Side-chain changes in a nanobody against a bacterial nucleotidyl transferase domain

A lone glutamate, set on a strand beside a helix, is the only acidic residue in the site studied here. The target is a bacterial polymerase nucleotidyl transferase domain-containing protein, possibly a single domain of it, and the binder is a nanobody (VHH) of 122 residues. All structures and binding effects below are predictions, and nothing has been measured.

Target sequence: MNGDTKTRAVIKKLVQRLVAGYAPEKIILFGSYAYGRPDADSDIDLLIIKATRERFFDRLDTVRRVTTGTHPHIPFEPIVLTPKEVERRVKAGDQFLSEILQKGEVLYAA

Starting nanobody: QVQLVESGGGSVQPGESLRLSCQASGRISDLFIVAWYRQAPGKQRELVARILEEGTTEYGDSAWGRFTISRDNTRNTVYLQMTSLNVEDTAVYYCNGIEFSPDSEYKADNYWGRGTQVTVSS

Modelled complex:
């Protein structure tokens, strides 16, 4: 992970809250903190893979509620997809998602 | 690397109770979460109960009101007390542990035991 000690502590807290409060199947760090050069304006980008019947925007609401207060000065940009949605997009040639799966740093897998 | 070993499974009649135990090769108190899952033949593995390092507990729908998870750090053991068992509770029960890696500190490792069989039948 390409970040300082403060950022590492924030990511740990995010993983703790997500594992405890949302129980996803997998959490993957992507973007500049995983394989780029982060700066002061960089987002913490997480792909959260969760088997759920929640609608897309309800998933984001749940994640933001569960992670409230963990990242006061660092932008947090979650993407929440089900395992079936991930499989479907990869088979359809989604290059953005395929890069995350190939280059991303797995932070948690159930 | 943490090894988890379940015990206490067996055959019981409907309405009876059973207590499962999970022991860890390292300190159980170092695990961020310890959980019990179960898997019946032909079904997906499902959460039964879990306990966080600070003691918060959470239960799956099938276990709510009948099962209790607890942790005894002195005995290095997490228990699942099961009461009012019925035939739908027949499954292999797995202990699961989650630990934050000592090296990375922000990554979590997931450990599974080999399981213990619980059979409920007349």
């Amino acid at each position: 992970m390409n970040g300082d000690t403060k950022t590492r502590a924030v990511i740990k807290k995010l993983v703790q809250r997500l594992v405890a409060g949302y129980a996803p199947e997998k959490i993957i760090l992507f973007g500049s903190y995983a394989y780029g050069r982060p700066d002061a304006d960089s987002d913490i980008d997480l792909l959260i893979i969760k088997a759920t019947r929640e609608r897309f925007f309800d998933r984001l609401d749940t994640v933001r509620r569960v992670t409230t207060g963990t990242h006061p000065h660092i932008p947090f940009e979650p993407i929440v997809l089900t395992p079936k949605e991930v499989e479907r997009r990869v088979k359809a040639g989604d290059q953005f998602l395929s890069e995350i799966l190939q280059k991303g740093e797995v932070l948690y897998a159930a | 690397q943490v090894q988890l070993v379940e015990s206490g499974g067996g055959s019981v009649q409907p309405g009876e109770s059973l207590r499962l135990s999970c022991q860890a090769s390292g300190r159980i108190s170092d695990l961020f979460i310890v959980a019990w899952y179960r898997q019946a033949p032909g079904k997906q593995r499902e959460l039964v109960a879990r306990i966080l390092e600070e003691g918060t507990t959470e239960y799956g729908d099938s276990a709510w009101g009948r099962f209790t998870i607890s942790r005894d750090n002195t005995r290095n053991t997490v228990y699942l007390q099961m009461t009012s068992l019925n035939v739908e509770d027949t499954a292999v029960y797995y202990c699961n542990g989650i630990e934050f890696s000592p090296d990375s500190e922000y990554k979590a490792d997931n450990y599974w035991g080999r399981g213990t069989q619980v059979t409920v039948s007349s």

Numbering is sequential along each chain and follows no antibody scheme. In the starting model, the nanobody's F32 and I33 (CDR1) and R50 and L52 (CDR2) gather around V19 and A20 of the target helix. In CDR3, F100 lies on the same helix, Y106 spans helix and strand, and I98, K107, A108 and N110 meet the target's last stretch, from E105 to A110. Each design is made from and compared with the best so far, called the incumbent.

1. K107L, in CDR3, has a strongly negative predicted effect. The original lysine lies against target E105 and L107 and forms a salt bridge with the glutamate. With leucine, the model finds no reliable placement for the nanobody. Leucine is nonpolar like the lysine's stem but has no charge, so the missing ion pair is a plausible cause.

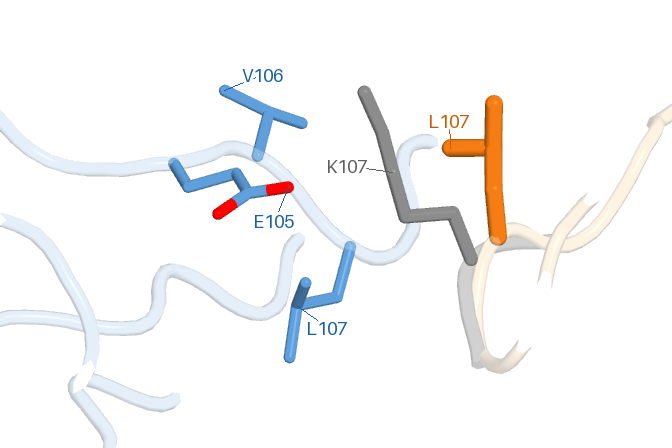
K107L beside target E105, V106 and L107, with the old side chain in gray, the new one in orange and target residues in blue. The close-ups each come from a single predicted structure, whose polar contacts are dashed; the description keeps to bonds found in a majority of the models.

2. With K107Y, the nanobody is much less likely to bind, by the model, and its position on the target becomes uncertain. Tyrosine could in principle donate a hydrogen bond to target E105, but a neutral ring appears to be a poor substitute for a flexible, positively charged side chain.

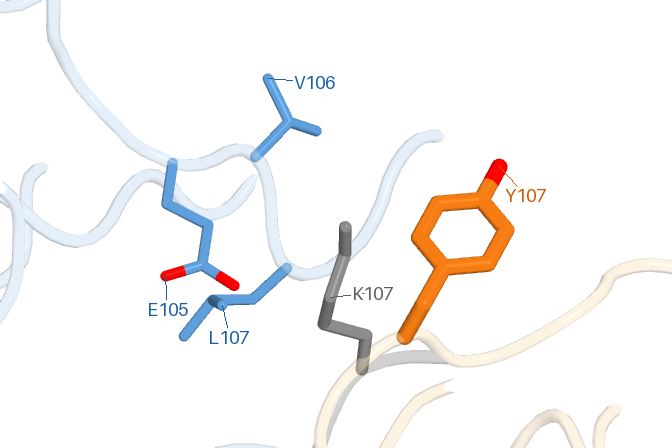
K107Y with target E105, V106 and L107.

3. I33V in CDR1, with Y106Q and K107H in CDR3, is predicted to be highly deleterious. In the incumbent, I33 touches target V19, while Y106 rests against target M1, R8, I11, K12, E105 and L107, hydrogen bonding to E105 and the M1 backbone. Glutamine lacks that broad ring, and histidine is mostly uncharged. No dependable complex emerges, and the loss cannot be divided among the changes.

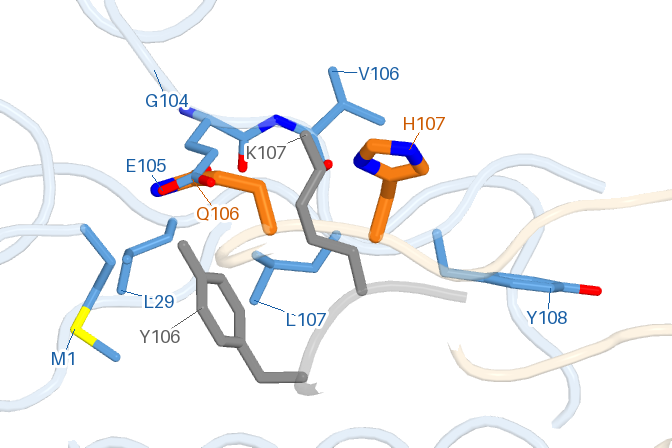
Y106Q and K107H overlaid on the earlier design's pose, near target M1, E105, V106 and L107.

4. The modelled interaction gets much weaker with L52F in CDR2 plus I98V and Y106M in CDR3. Beforehand, L52 contacts target A20 and I98 contacts target Y108; afterwards, the binding mode is unresolved. Crowding at position 52, shorter reach at 98 or loss of the ring and hydroxyl at 106 could each contribute.

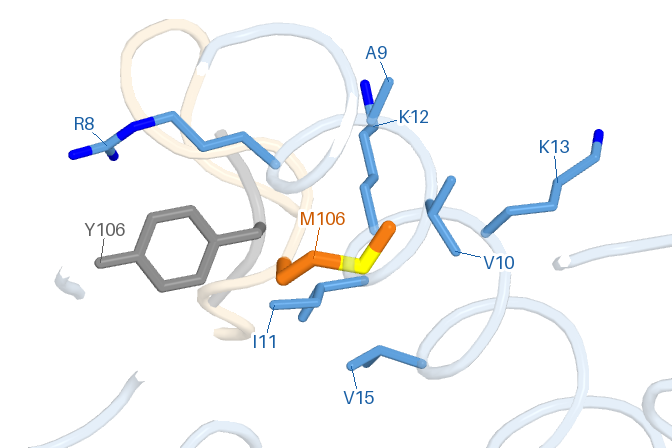
Y106M overlaid on the earlier pose, near target R8, I11, K12 and V15.

5. For D30S in CDR1 with Y106L and N110E in CDR3, the predicted effect is negative, though less severe. D30 has no lasting target contact, whereas N110 hydrogen bonds to the backbone of target A109 and touches A110. Leucine cannot supply the hydrogen bonds of Y106, which may matter, but the variant is too uncertainly placed to show its contacts.

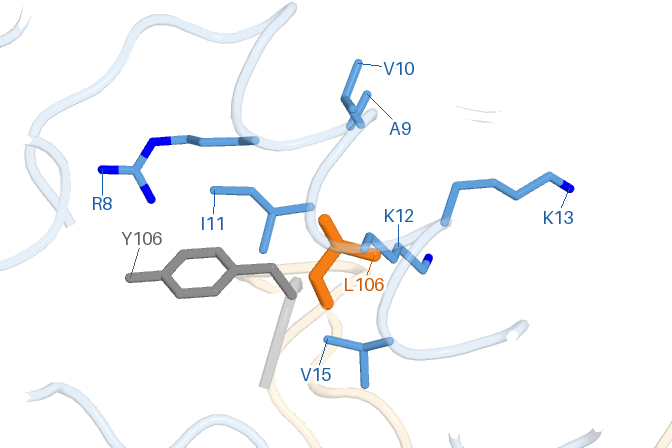
Y106L superimposed on the earlier pose, with target R8, I11, K12 and V15.

6. F32L in CDR1, with I98L and F100I in CDR3, makes binding far less likely in the model, which no longer settles on an arrangement. The incumbent's F32 covers target Q16, V19 and A20, and its F100 covers K12, V15 and Q16. All the replacements are hydrophobic, so size and shape seem to matter at one or more of these positions.

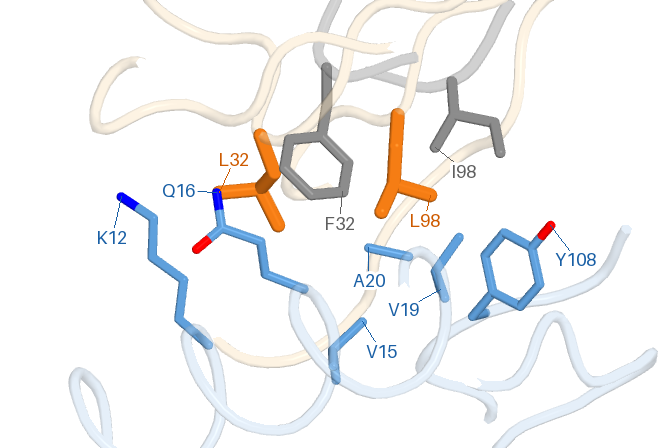
F32L and I98L with target V15, Q16, V19, A20 and Y108.

7. F100L alone is predicted to be strongly deleterious. The phenylalanine lies across target K12, V15 and Q16, on adjacent turns of the helix, and the leucine variant has no well-defined bound position. A flat ring probably covers the valine and the carbon stems of its polar neighbours better than a smaller, branched side chain.

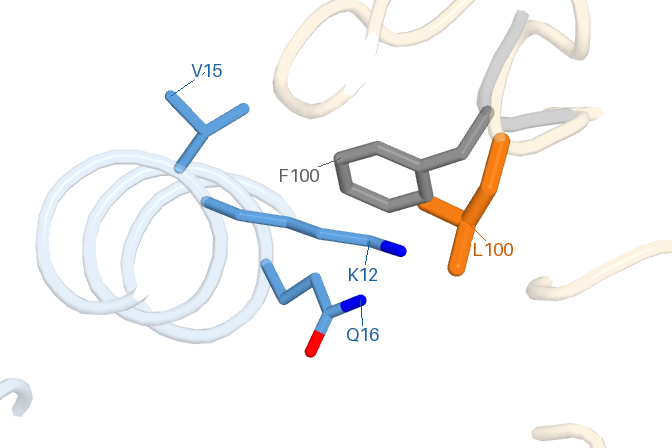
F100L with target K12, V15 and Q16.

8. D30N, in CDR1, is predicted to be beneficial, and this design becomes the incumbent. Neither aspartate nor asparagine holds a contact with the target, so contacts do not explain the gain. The change removes a negative charge while keeping nearly the same shape, and it is carried forward.

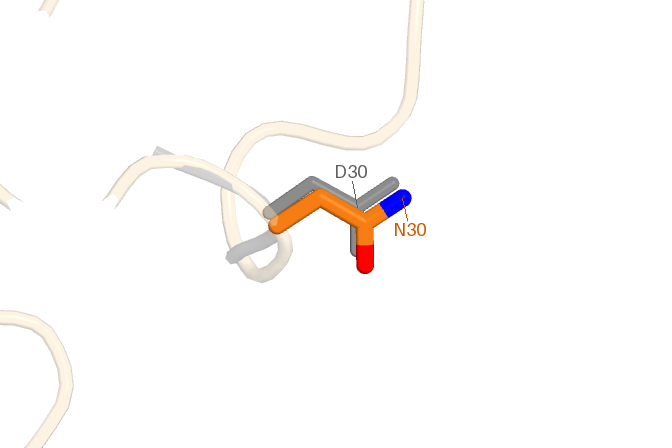
D30N, with no target residue near enough to draw.

9. Combining I98M, F100W and K107Y in CDR3 greatly weakens the modelled interaction. In the incumbent, I98 touches target V19 and Y108, F100 lies on the helix and K107 pairs with target E105. The variant cannot be placed reliably. Since K107Y was damaging alone in design 2, this result says little about methionine or tryptophan at the other positions.

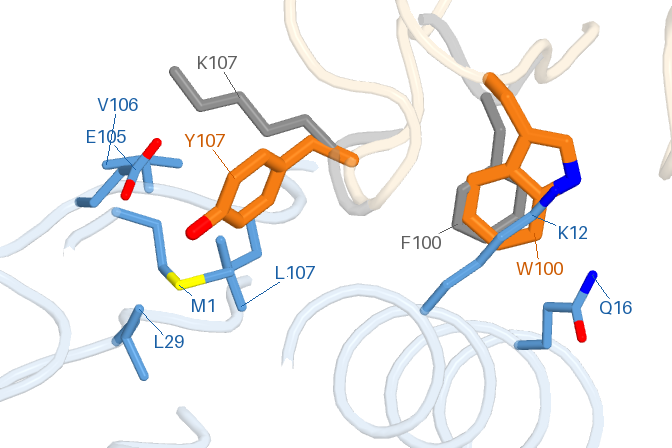
K107Y and F100W overlaid on the earlier pose, near target K12, Q16, E105 and L107.

10. F32L, R50D and A108L, one in each CDR, have a large negative predicted effect and leave the docking uncertain. R50 had hydrogen bonded to the backbone of target V19 and A20, which a short aspartate side chain is unlikely to reproduce. A108 pairs backbone to backbone with target L107 and touches Y108, so leucine might crowd the strand. The lost F32 ring may also contribute.

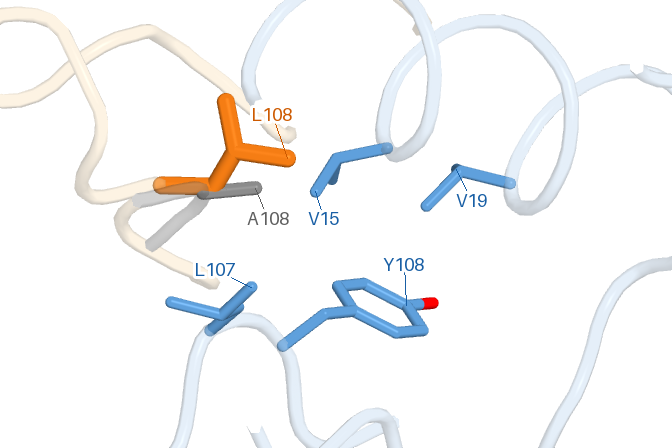
A108L superimposed on the earlier pose, with target V15, V19, L107 and Y108.

11. The modelled interaction gets stronger with D103E, D109L and N110P in CDR3, and all three join D30N in the new incumbent. Nanobody positions 103 and 109 make no persistent target contact before or after. Proline gives up the N110 hydrogen bond to target A109 and only grazes Y108, A109 and A110. The contacts therefore do not account for the gain; a stiffer loop is one possibility, but no change is isolated.

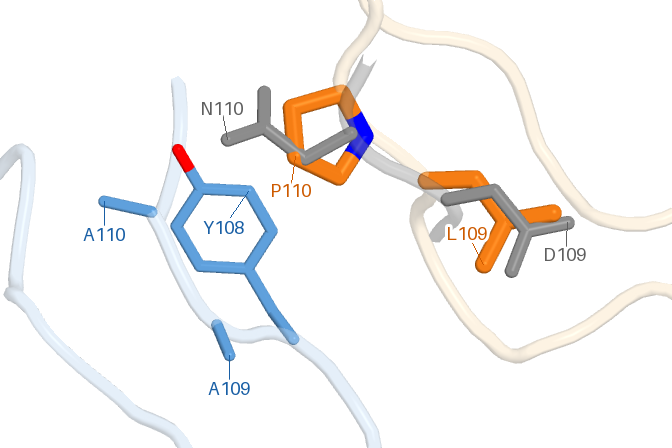
N110P and D109L with target Y108, A109 and A110.

12. E53D, in CDR2, is predicted to be neutral and is not kept. Both acidic side chains merely brush target Q16, so shortening this peripheral residue presumably costs and gains little.

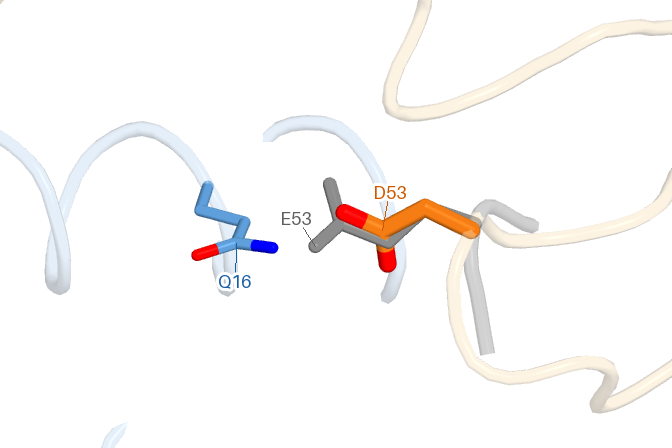
E53D with target Q16.

13. S101D, Y106L and K107L, all in CDR3, leave the nanobody far less likely to bind, by the model. Position 101 stays out of lasting contact. Leucine at 106 still meets target M1, R8, I11 and K12, but loses the tyrosine's hydrogen bonds and its reach to the strand. Leucine at 107 touches target L107 but lets go of target E105. A new salt bridge from the nanobody's own E105 to target R8 evidently does not compensate.

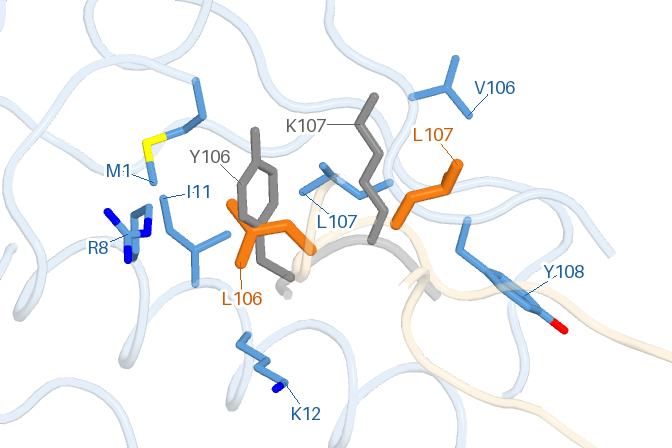
Y106L and K107L with target M1, R8, I11, K12 and L107.

14. L52A in CDR2, with I98A and Y106K in CDR3, is predicted to be very deleterious, and no trustworthy complex results. The alanines remove much of the nonpolar surface that met target A20 and Y108. Lysine at 106 would bring a positive charge near target R8 and K12, so repulsion may add to the lost packing.

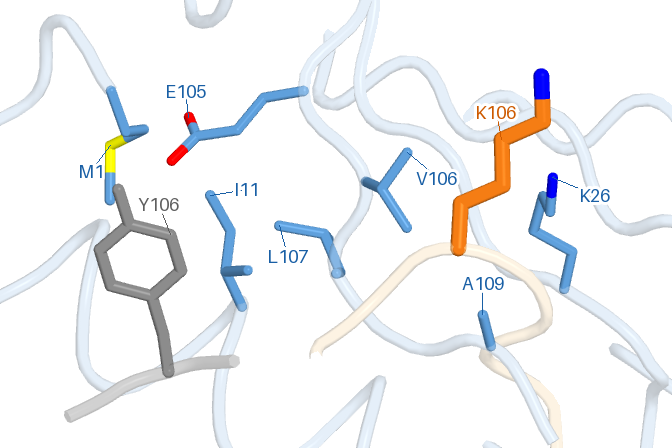
Y106K overlaid on the earlier pose, near target M1, I11, E105 and L107.

15. K107L, now made in the current incumbent, again has a strongly negative predicted effect. The leucine settles against target V106 and L107, without the salt bridge to E105. Elsewhere, nanobody Y106 loses its hydrogen bond to target M1 and its contact with I11, and F32 leaves target V19. New links form, from I98 to target V19, Y106 to target R8 and nanobody E105 to target K12. The lysine thus appears to help position the loop, and its replacement alone could explain design 13.

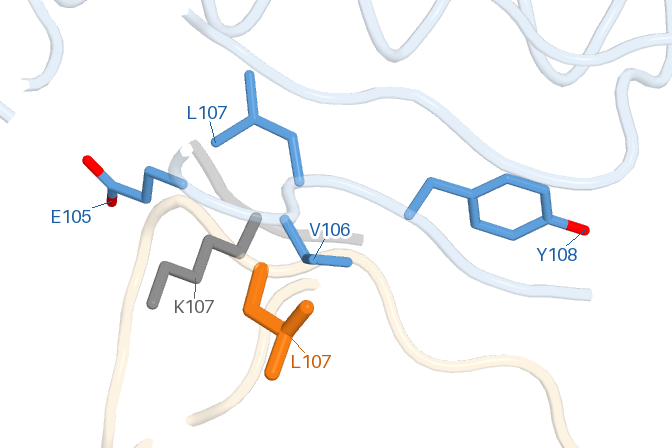
K107L with target E105, V106, L107 and Y108.

16. With F100I in CDR3, the modelled interaction gets far weaker. The ring's contacts with target K12, V15 and Q16 give way to an ill-defined complex. Isoleucine fares as leucine did in design 7, supporting the inference that hydrophobicity alone is not enough on this patch of helix.

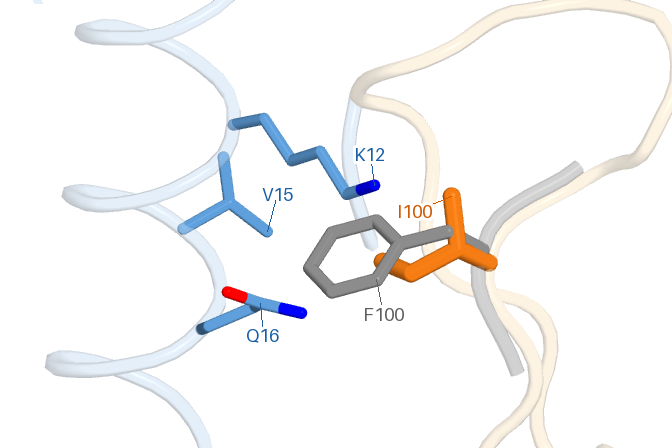
F100I with target K12, V15 and Q16.

17. I33Q in CDR1, with K107I and A108W in CDR3, sharply lowers the predicted likelihood of binding. The changes put a polar amide where I33 met target V19 and A20, remove the charge facing target E105 and add a bulky ring where the backbones pair. Any of these could be harmful, and the model offers no reliable structure to distinguish them.

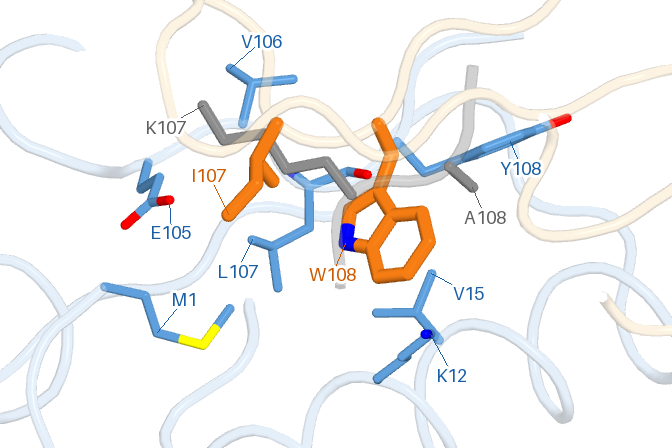
A108W and K107I with target K12, V15, E105, L107 and Y108.

18. E99G, in CDR3, leaves predicted binding about the same, and the incumbent stands. Neither residue engages the target consistently, although neighbouring I98 gains a contact with target V19. Removing a negative charge, as designs 8 and 11 also do, is apparently not a general route to improvement.

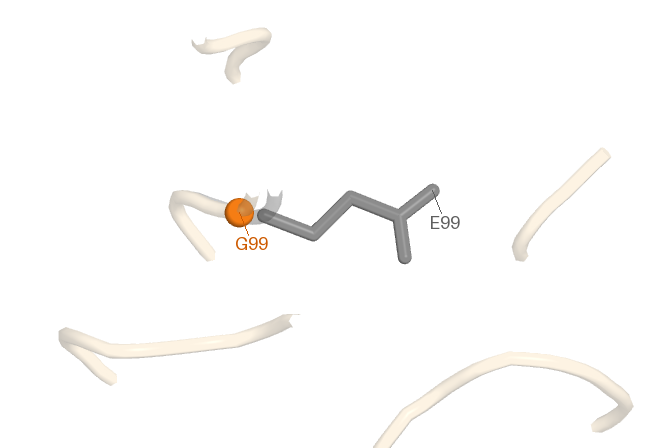
E99G, with no target residue within drawing range.

19. The predicted effect of I98V, F100S and Y106R in CDR3 is strongly negative, and the nanobody has no clear placement. Valine offers less surface to target Y108, serine can cover little of the helix, and arginine would lie near target R8 and K12. Designs 7 and 16 suggest that losing F100 could suffice.

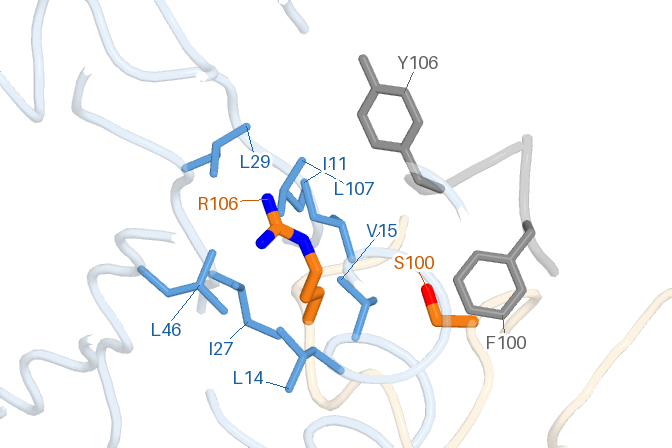
Y106R and F100S overlaid on the earlier pose, near target I11, L14, V15 and L107.

The best design overall is design 11, carrying D30N, D103E, D109L and N110P. By the model it is much more likely to bind than the starting nanobody, and its interface is predicted with moderate confidence.

Final nanobody: QVQLVESGGGSVQPGESLRLSCQASGRISNLFIVAWYRQAPGKQRELVARILEEGTTEYGDSAWGRFTISRDNTRNTVYLQMTSLNVEDTAVYYCNGIEFSPESEYKALPYWGRGTQVTVSS

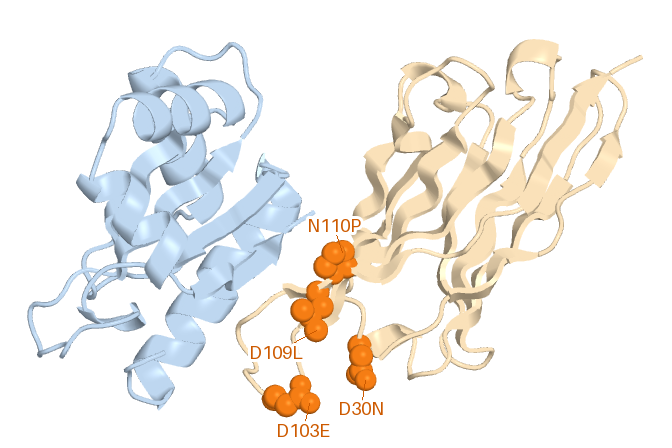
The final complex, with the target in pale blue, the nanobody in pale orange and side chains that differ from the start as orange spheres.

Against this target, the predictions favor a binder whose CDR3 holds both helix and strand. The clearest preferences, each supported by single changes, are phenylalanine at 100, over target K12, V15 and Q16, and a positively charged lysine at 107, facing target E105. Tyrosine at 106 links the two surfaces through packing and hydrogen bonds; every design that replaces it fares worse, though always with other changes present.

Also on the evidence of combined changes, the predictions favor keeping nonpolar F32, I33 and L52 around target V19 and A20, R50 as a donor to the helix backbone, I98 against target Y108, and a small residue at nanobody position 108, where the backbones pair. They argue against aliphatic replacements for F100, uncharged replacements for K107 and altering several central contacts at once. The predicted gains come from changes at or beyond the edge of the interface that leave this core intact.